The starting design is an 88-residue minibinder that lays two helices against a largely helical target, a DUF904 domain-containing protein from Xanthomonadales. All structures here are computed, and each change in binding comes from how a prediction model rates the variant's interface, with nothing measured.

Target sequence: MSKVTTDSNLLLKELRVENRKLHRRIASLEAKLISFRGRMAALEKEIKSGNNRELAKILDEISQNEKARSPATQ

Starting design: SEEELLKKIFYKVKKGLFDLQEIAIELRLEGASEEEIEELAKKIEEVSEEAVEIFKKFGLSEKEIDELNEKALKAHRKKIEEALEEEQ

Computed backbone of the complex, before any changes:
């Protein structure tokens, strides 16, 4: 009983840790979507104004996010 | 040229959205709730549709959008194939 219960408690603890890690990643993805929507609103505004400098800046920001997900040169 | 800048931005936006969809797929495979992941995928698709409407509004044709979307999708798939080969 006690050894089986202890092993089960350790397994439950590990499962809870993994569940928290997954939920943090889900929340991170949701935050990225909110940021993406904010960038779309900013993009629409800068297209309306014809501000090519700000459009290029938005392009650079998007490209930086792309590099962060790819293997980086070290 | 503003038009060329818009095309580059749309291409990168679509690549970014494909990357977010890939993350959602990975989370599903790792055991995240299918219901939560399906809601995230739906939100990603909604953002994708919003982006398309903005770029159509400002002068990209449907043909240009389809071509850029296909190009972004091919680049995304190639990146995934290269990553899988690298694991070996």
């Amino acid at each position: 009983m006690s050894k089986v219960t202890t092993d089960s408690n350790l397994l439950l603890k590990e499962l809870r840790v993994e569940n928290r890690k997954l939920h943090r990643r889900i929340a991170s993805l949701e935050a990225k979507l909110i940021s993406f929507r904010g960038r779309m609103a900013a993009l629409e505004k800068e297209i309306k104004s014809g501000n090519n400098r700000e459009l290029a800046k938005i392009l650079d920001e998007i490209s930086q996010n792309e590099k962060a997900r790819s293997p980086a040169t070290q | 040229s503003e038009e060329e800048l818009l095309k580059k931005i749309f291409y990168k936006v679509k690549k970014g959205l494909f990357d977010l969809q890939e993350i959602a797929i990975e989370l599903r495979l790792e055991g995240a709730s299918e219901e939560e992941i399906e809601e995230l995928a739906k939100k990603i698709e909604e953002v994708s549709e919003e982006a398309v409407e903005i770029f159509k509004k400002f002068g990209l044709s449907e043909k240009e959008i389809d071509e850029l979307n296909e190009k972004a999708l091919k680049a995304h798939r190639k990146k995934i194939e290269e990553a899988l080969e690298e694991e070996q």

The binder's first helix sets I9, V13, L17 and L20 along a hydrophobic strip that includes target L29, L33, F36, M40, L43, L55 and L59. Its second helix runs alongside, from L40 to F58. Salt bridges reach target R25, E30, R37, E44 and E66. Below, residues belong to the binder unless marked as the target's.

The first candidate is K43E/F58Y. K43 forms a salt bridge with target E30, and F58 lies against target E44, I47 and K48. The pair is predicted to strengthen binding and becomes the current lead. E43 gives up the bridge and rests on target L33, while Y58 keeps the old ring's contacts. Tyrosine may suit this partly polar patch, though neither mutation is tested alone.

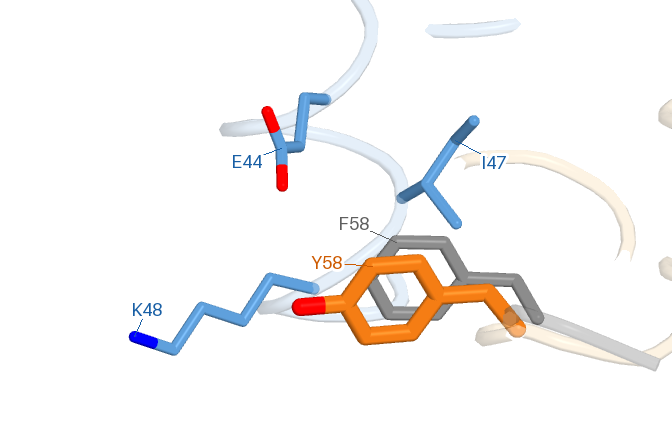
F58Y beside target E44, I47 and K48, with the old side chain gray, the new one orange and target residues blue. Here and below, any dashes link polar atoms that lie close in one sampled model; the text follows the consensus of the predictions, so the two can differ.

E30Q/F55Y alters the salt bridge from E30 to target R25 and a ring that touches target L43 and I47. Computed binding drops sharply, and the model cannot place the binder reliably. The lost charge or a hydroxyl among hydrophobic side chains could be responsible.

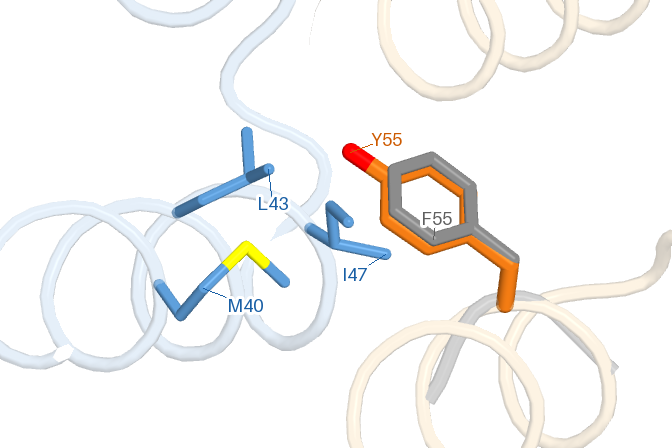
F55Y, overlaid on the earlier pose, with target M40, L43 and I47.

In L5F/A32I, L5 contacts target N52, L55 and A56, while loop residue A32 only grazes target L22 and I26. This candidate scores far below the current lead, with no dependable binding geometry. Both replacements add bulk, which may not fit.

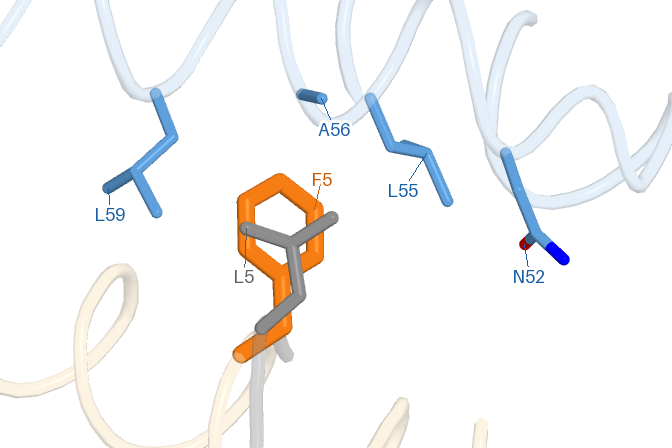
L5F with target N52, L55, A56 and L59.

E30Q/A32F again neutralizes the partner of target R25, and puts a ring at the lightly engaged loop position. It is predicted to be very harmful, leaving the binder's placement uncertain. E30Q and a larger residue 32 have each appeared in an earlier setback, so both remain suspects.

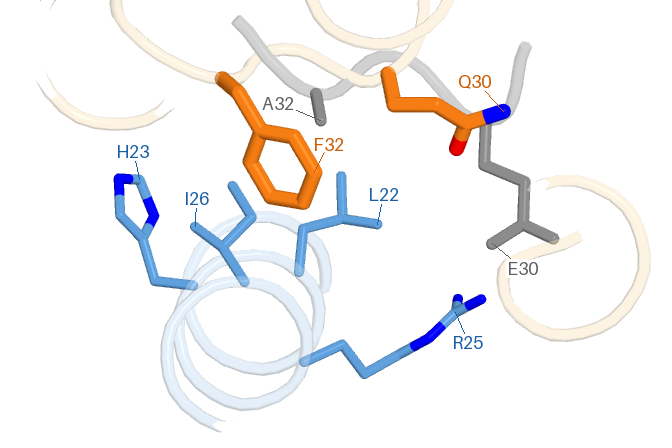
A32F and E30Q, overlaid on the earlier pose, with target L22, H23, R25 and I26.

Next comes E2K/L5K/E43D. E2 touches target N52, L5 touches target N52, L55 and A56, and E43 touches target L33. Predicted binding falls steeply, and no credible pose emerges. One plausible cost is a charged lysine where leucine covered nonpolar surface.

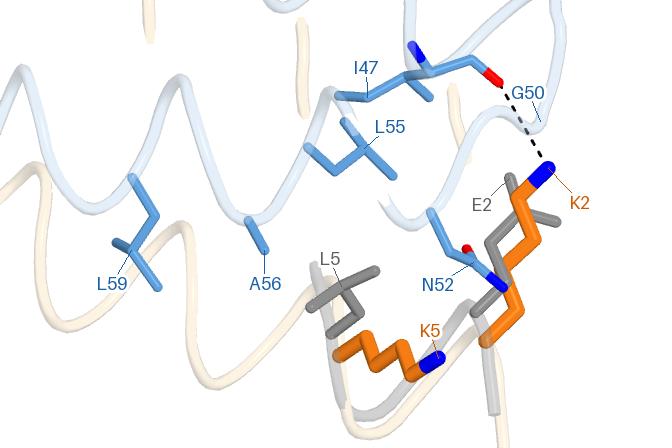
L5K and E2K near target I47, N52, L55 and A56.

E30A/S33D removes the acid facing target R25 and changes a loop serine with no stable target contact. The pair is predicted to be harmless, but the current lead stays. A30 merely brushes target E18, L22 and R25, and D33 makes no steady contact. The bridge appears dispensable here, so lost charge alone is a poor explanation for the E30Q results.

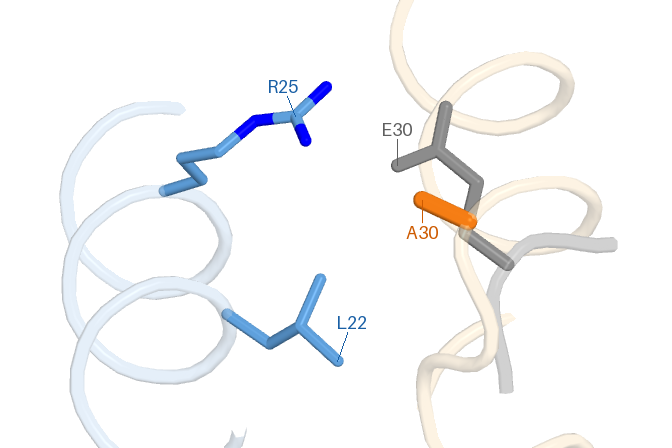
E30A with target L22 and R25.

E2H/L5I/V13Y revisits the two residues beside target N52 and enlarges V13, which sits on target F36 and M40. Computed binding goes down. H2 hydrogen bonds to target N52 and Y13 to the backbone of target F36, while I5 loses target A56. New hydrogen bonds need not offset altered packing, though the contacts single out no cause.

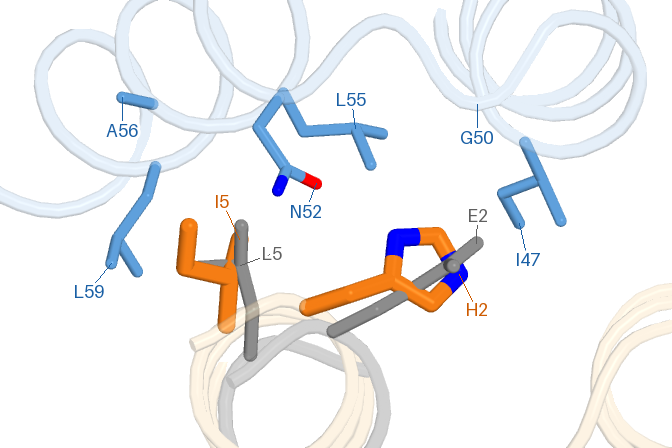
L5I and E2H near target I47, N52, L55 and A56.

I9V/V13I/I44V makes three conservative swaps: I9 meets target L43, L55 and L59, V13 meets target F36 and M40, and I44 meets target L33. Together they are predicted to weaken binding severely, and the pose becomes unreliable. The central strip may be sensitive to even single methyl groups.

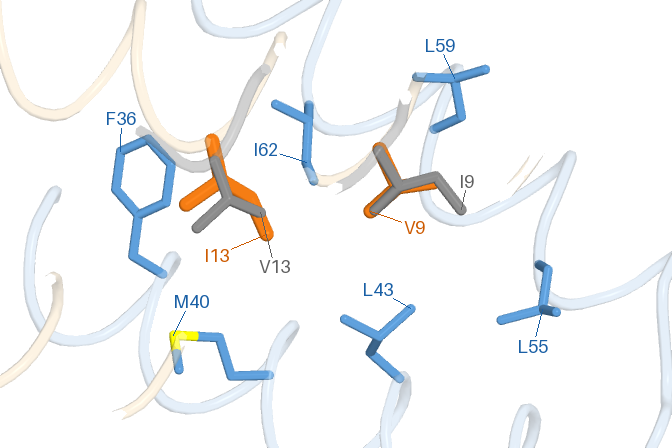
I9V and V13I among target F36, M40, L43, L55 and L59.

In I23V/L40Y, both original residues touch target L29, and L40 also reaches target E30. The candidate scores far below the current lead. Y40 spreads over target I26, L29, E30 and L33 and hydrogen bonds to that glutamate, but V23 leaves target L29. Contacts with target L33, F36 and R37 vanish elsewhere, suggesting that a local gain disturbs the wider fit.

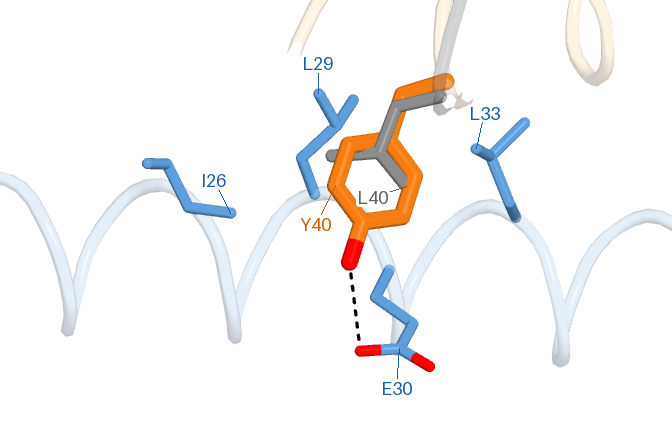
L40Y with target I26, L29, E30 and L33.

K12N/A51L replaces a lysine that lies on target L59 and pairs with target E66, plus an alanine against target M40. Binding is predicted to weaken. N12 touches only target I62, and L51 hardly reaches target M40. Losing lysine's reach and charge is a likely cost.

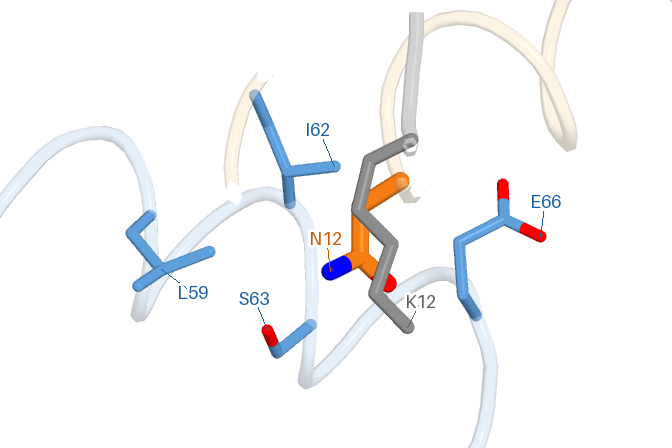
K12N with target L59, I62, S63 and E66.

V13T/F55A changes the valine on target F36 and M40 and the ring on target L43 and I47. Computed binding plunges, with no trustworthy pose. Adding a hydroxyl and removing a ring probably both undercut the hydrophobic center.

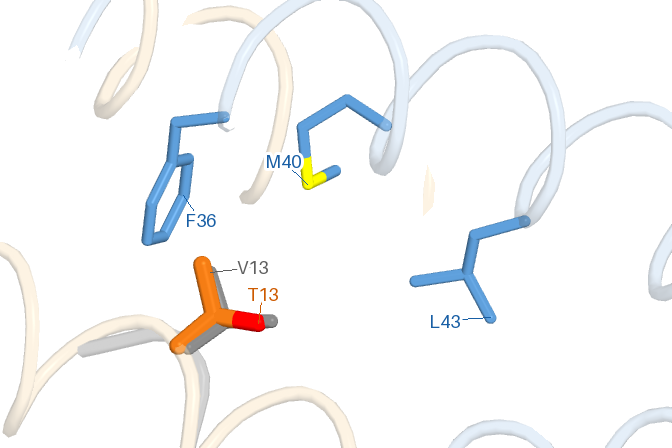
V13T, overlaid on the earlier pose, with target F36, M40 and L43.

G31M/I44Y enlarges a loop glycine that skims target L22 and the isoleucine on target L33. The prediction is much weaker binding and an unsettled placement. The loop may need glycine's flexibility, or tyrosine may crowd the interface.

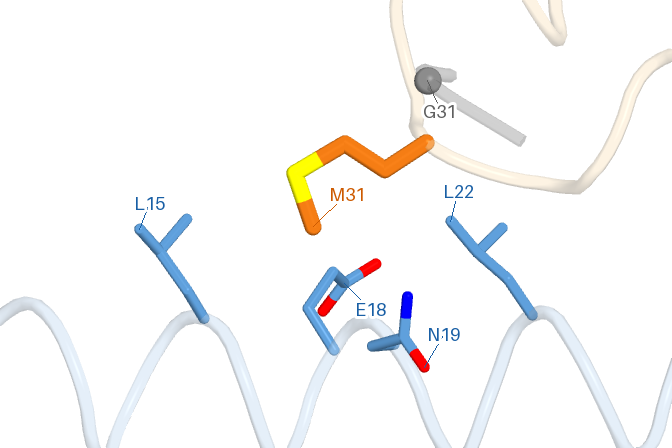
G31M, overlaid on the earlier pose, with target L15, E18, N19 and L22.

E30D/A51L shortens the acid paired with target R25 and again enlarges the alanine on target M40. It scores above the current lead and replaces it. D30 keeps the salt bridge, and L51 packs against target M40, which gains V47 as a neighbor and loses V13. Since A51L is acceptable here, K12N looks the likelier cause of the earlier decline.

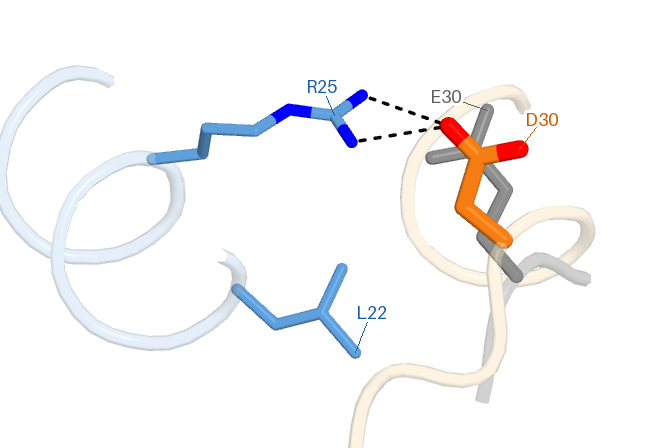
E30D with target L22 and R25.

The next candidate is E2Q/V47D/I54M. E2 touches target N52, V47 lies on target F36, R37 and M40, and I54 meets target E44. Computed binding goes up, and all three are carried forward. Q2 hydrogen bonds to the backbone of target I47 and touches target L55, while M54 adds target L43. D47 and E43 now both bridge to target R37, as E46 lets go. Acids placed close to this arginine plausibly help, though the credit is shared.

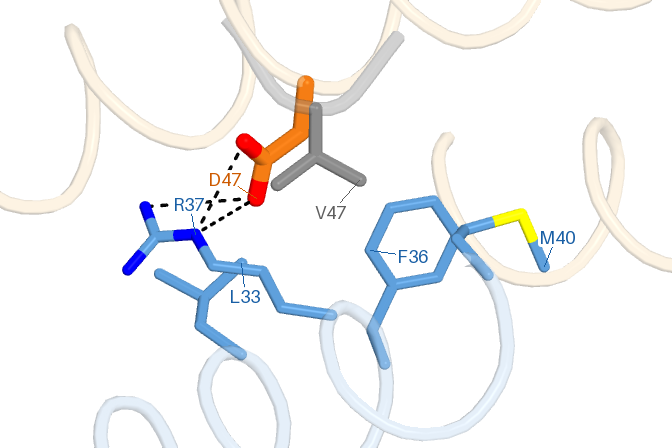
V47D with target L33, F36, R37 and M40.

L20Y/E43D/L51Y changes L20 on target L29 and K32, E43 on target L33 and R37, and L51, now only just touching target M40. Predicted binding is about unchanged, so the current lead stands. Both tyrosines reach target F36, but the shorter D43 loses its bridge to target R37, and L40 and I44 leave target L29. Gains and losses may cancel.

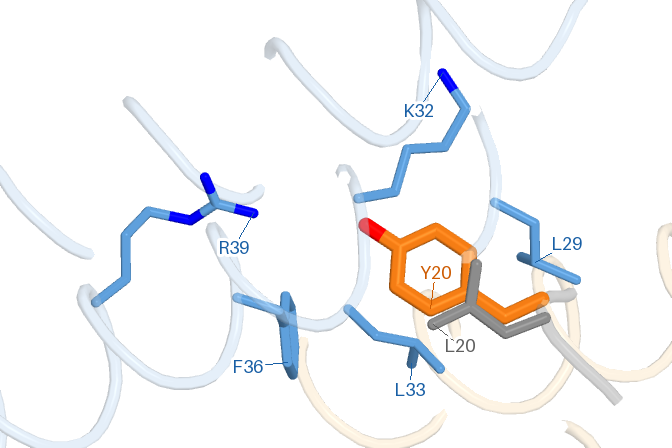
L20Y with target L29, K32, L33, F36 and R39.

In K12Y/L40M, K12 runs along target L59, I62 and S63 to pair with target E66, and L40 touches target L29 and E30. The pair is predicted to be highly harmful, and the model finds no convincing arrangement. As with K12N, the positive charge is gone, though M40 on the binder may contribute too.

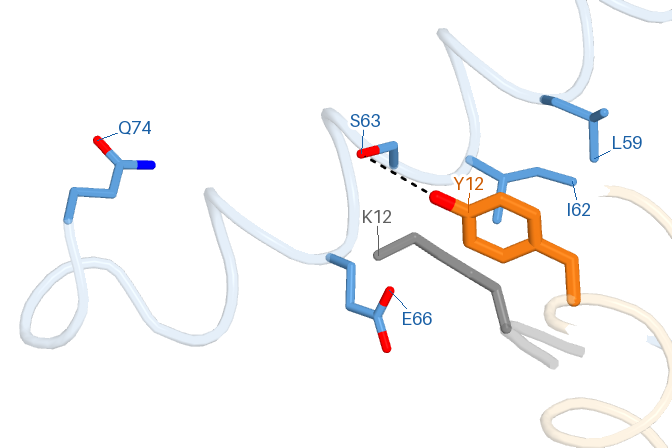
K12Y with target L59, I62, S63 and E66.

G16I/L17I changes a glycine with no lasting target contact and a leucine on target F36. This is predicted to be helpful and becomes the current lead. Both isoleucines lie against target F36. I16 probably fills empty space beside the ring, and isoleucine generally suits a helix better than glycine does.

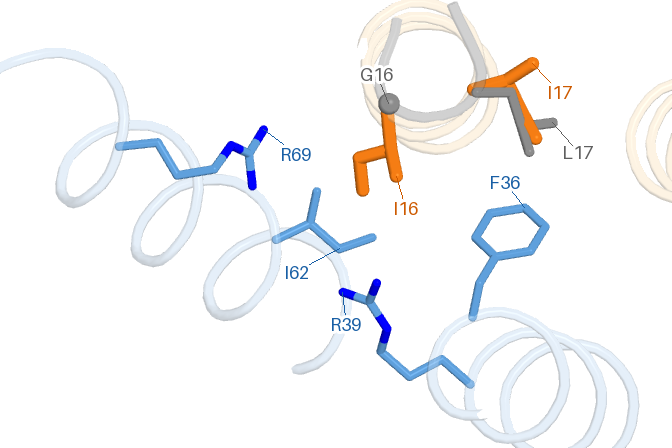
G16I and L17I with target F36, R39, I62 and R69.

In Q2A/I9L/F55Y, Q2 bonds to the backbone of target I47, I9 touches target L43, L55 and L59, and F55 touches target L43. The candidate scores below the current lead. L9 adds target I58 and Y55 adds target I47, but A2 loses the backbone bond and Y58 loses one to target E44. Those losses may outweigh the extra packing.

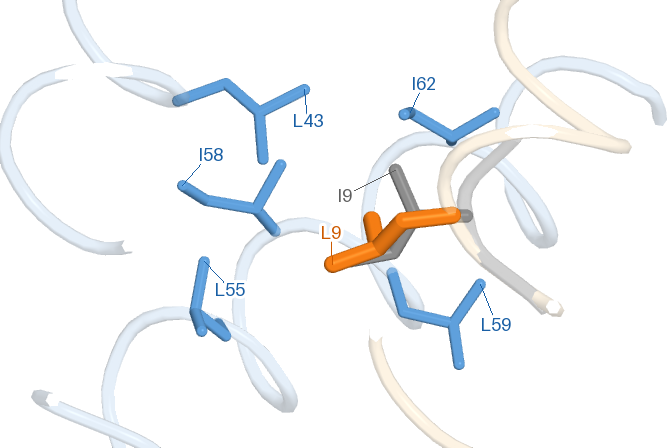
I9L with target L43, L55, I58, L59 and I62.

L6E/E43L/Y58G alters L6 on target I47, the bridge from E43 to target R37, and Y58, which covers target E44, I47 and K48. Computed binding declines. All three replacements make only glancing contact, so the likely costs are an uncovered target I47 and the lost salt bridge.

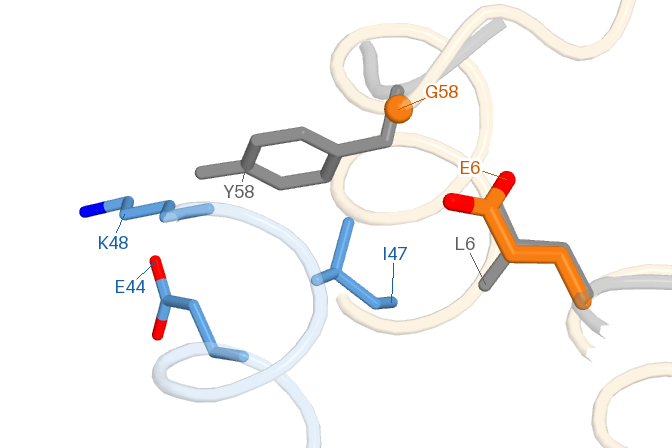
Y58G and L6E with target E44, I47 and K48.

The best design is therefore the lead reached with G16I/L17I, carrying E2Q/G16I/L17I/E30D/K43E/V47D/A51L/I54M/F58Y in all. It scores far above the start, and its interface is predicted with confidence.

Final design: SQEELLKKIFYKVKKIIFDLQEIAIELRLDGASEEEIEELAKEIEEDSEELVEMFKKYGLSEKEIDELNEKALKAHRKKIEEALEEEQ

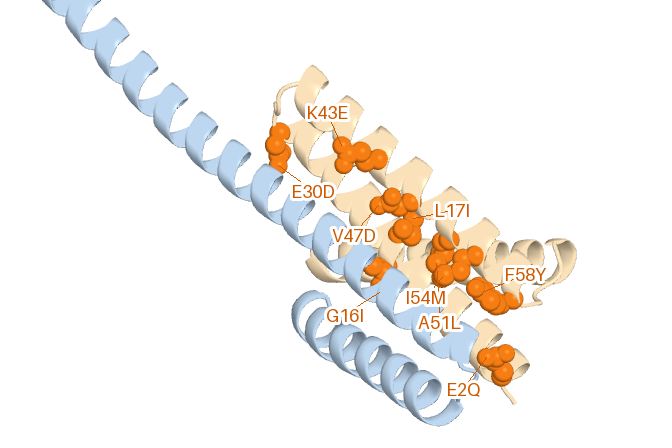
The final complex, with the target pale blue, the binder pale orange and side chains that differ from the start as orange spheres.

For this target, the predictions favor a closely fitted hydrophobic center: I9 and F55 on target L43, V13, I16 and I17 around target F36, L51 on target M40, and I23, L40 and I44 on target L29. Nearer one end, they favor leucines at 5 and 6, a glutamine at 2 that reaches the target's backbone, M54 beside target L43, and a tyrosine at 58 that covers target I47 and bonds to target E44. Along the edges, they favor lysine at 12 for target E66 and acids at 43 and 47 for target R37. A short acid at 30 suits target R25 but seems optional.

The predictions argue against enlarging loop positions 31 and 32, placing glutamine at 30, replacing K12 or L5, and reshaping I9, V13, L40, I44 or F55, even when new contacts appear. Because every candidate combines mutations, these preferences are inferences from combinations, and whether any of the designs really binds remains unknown.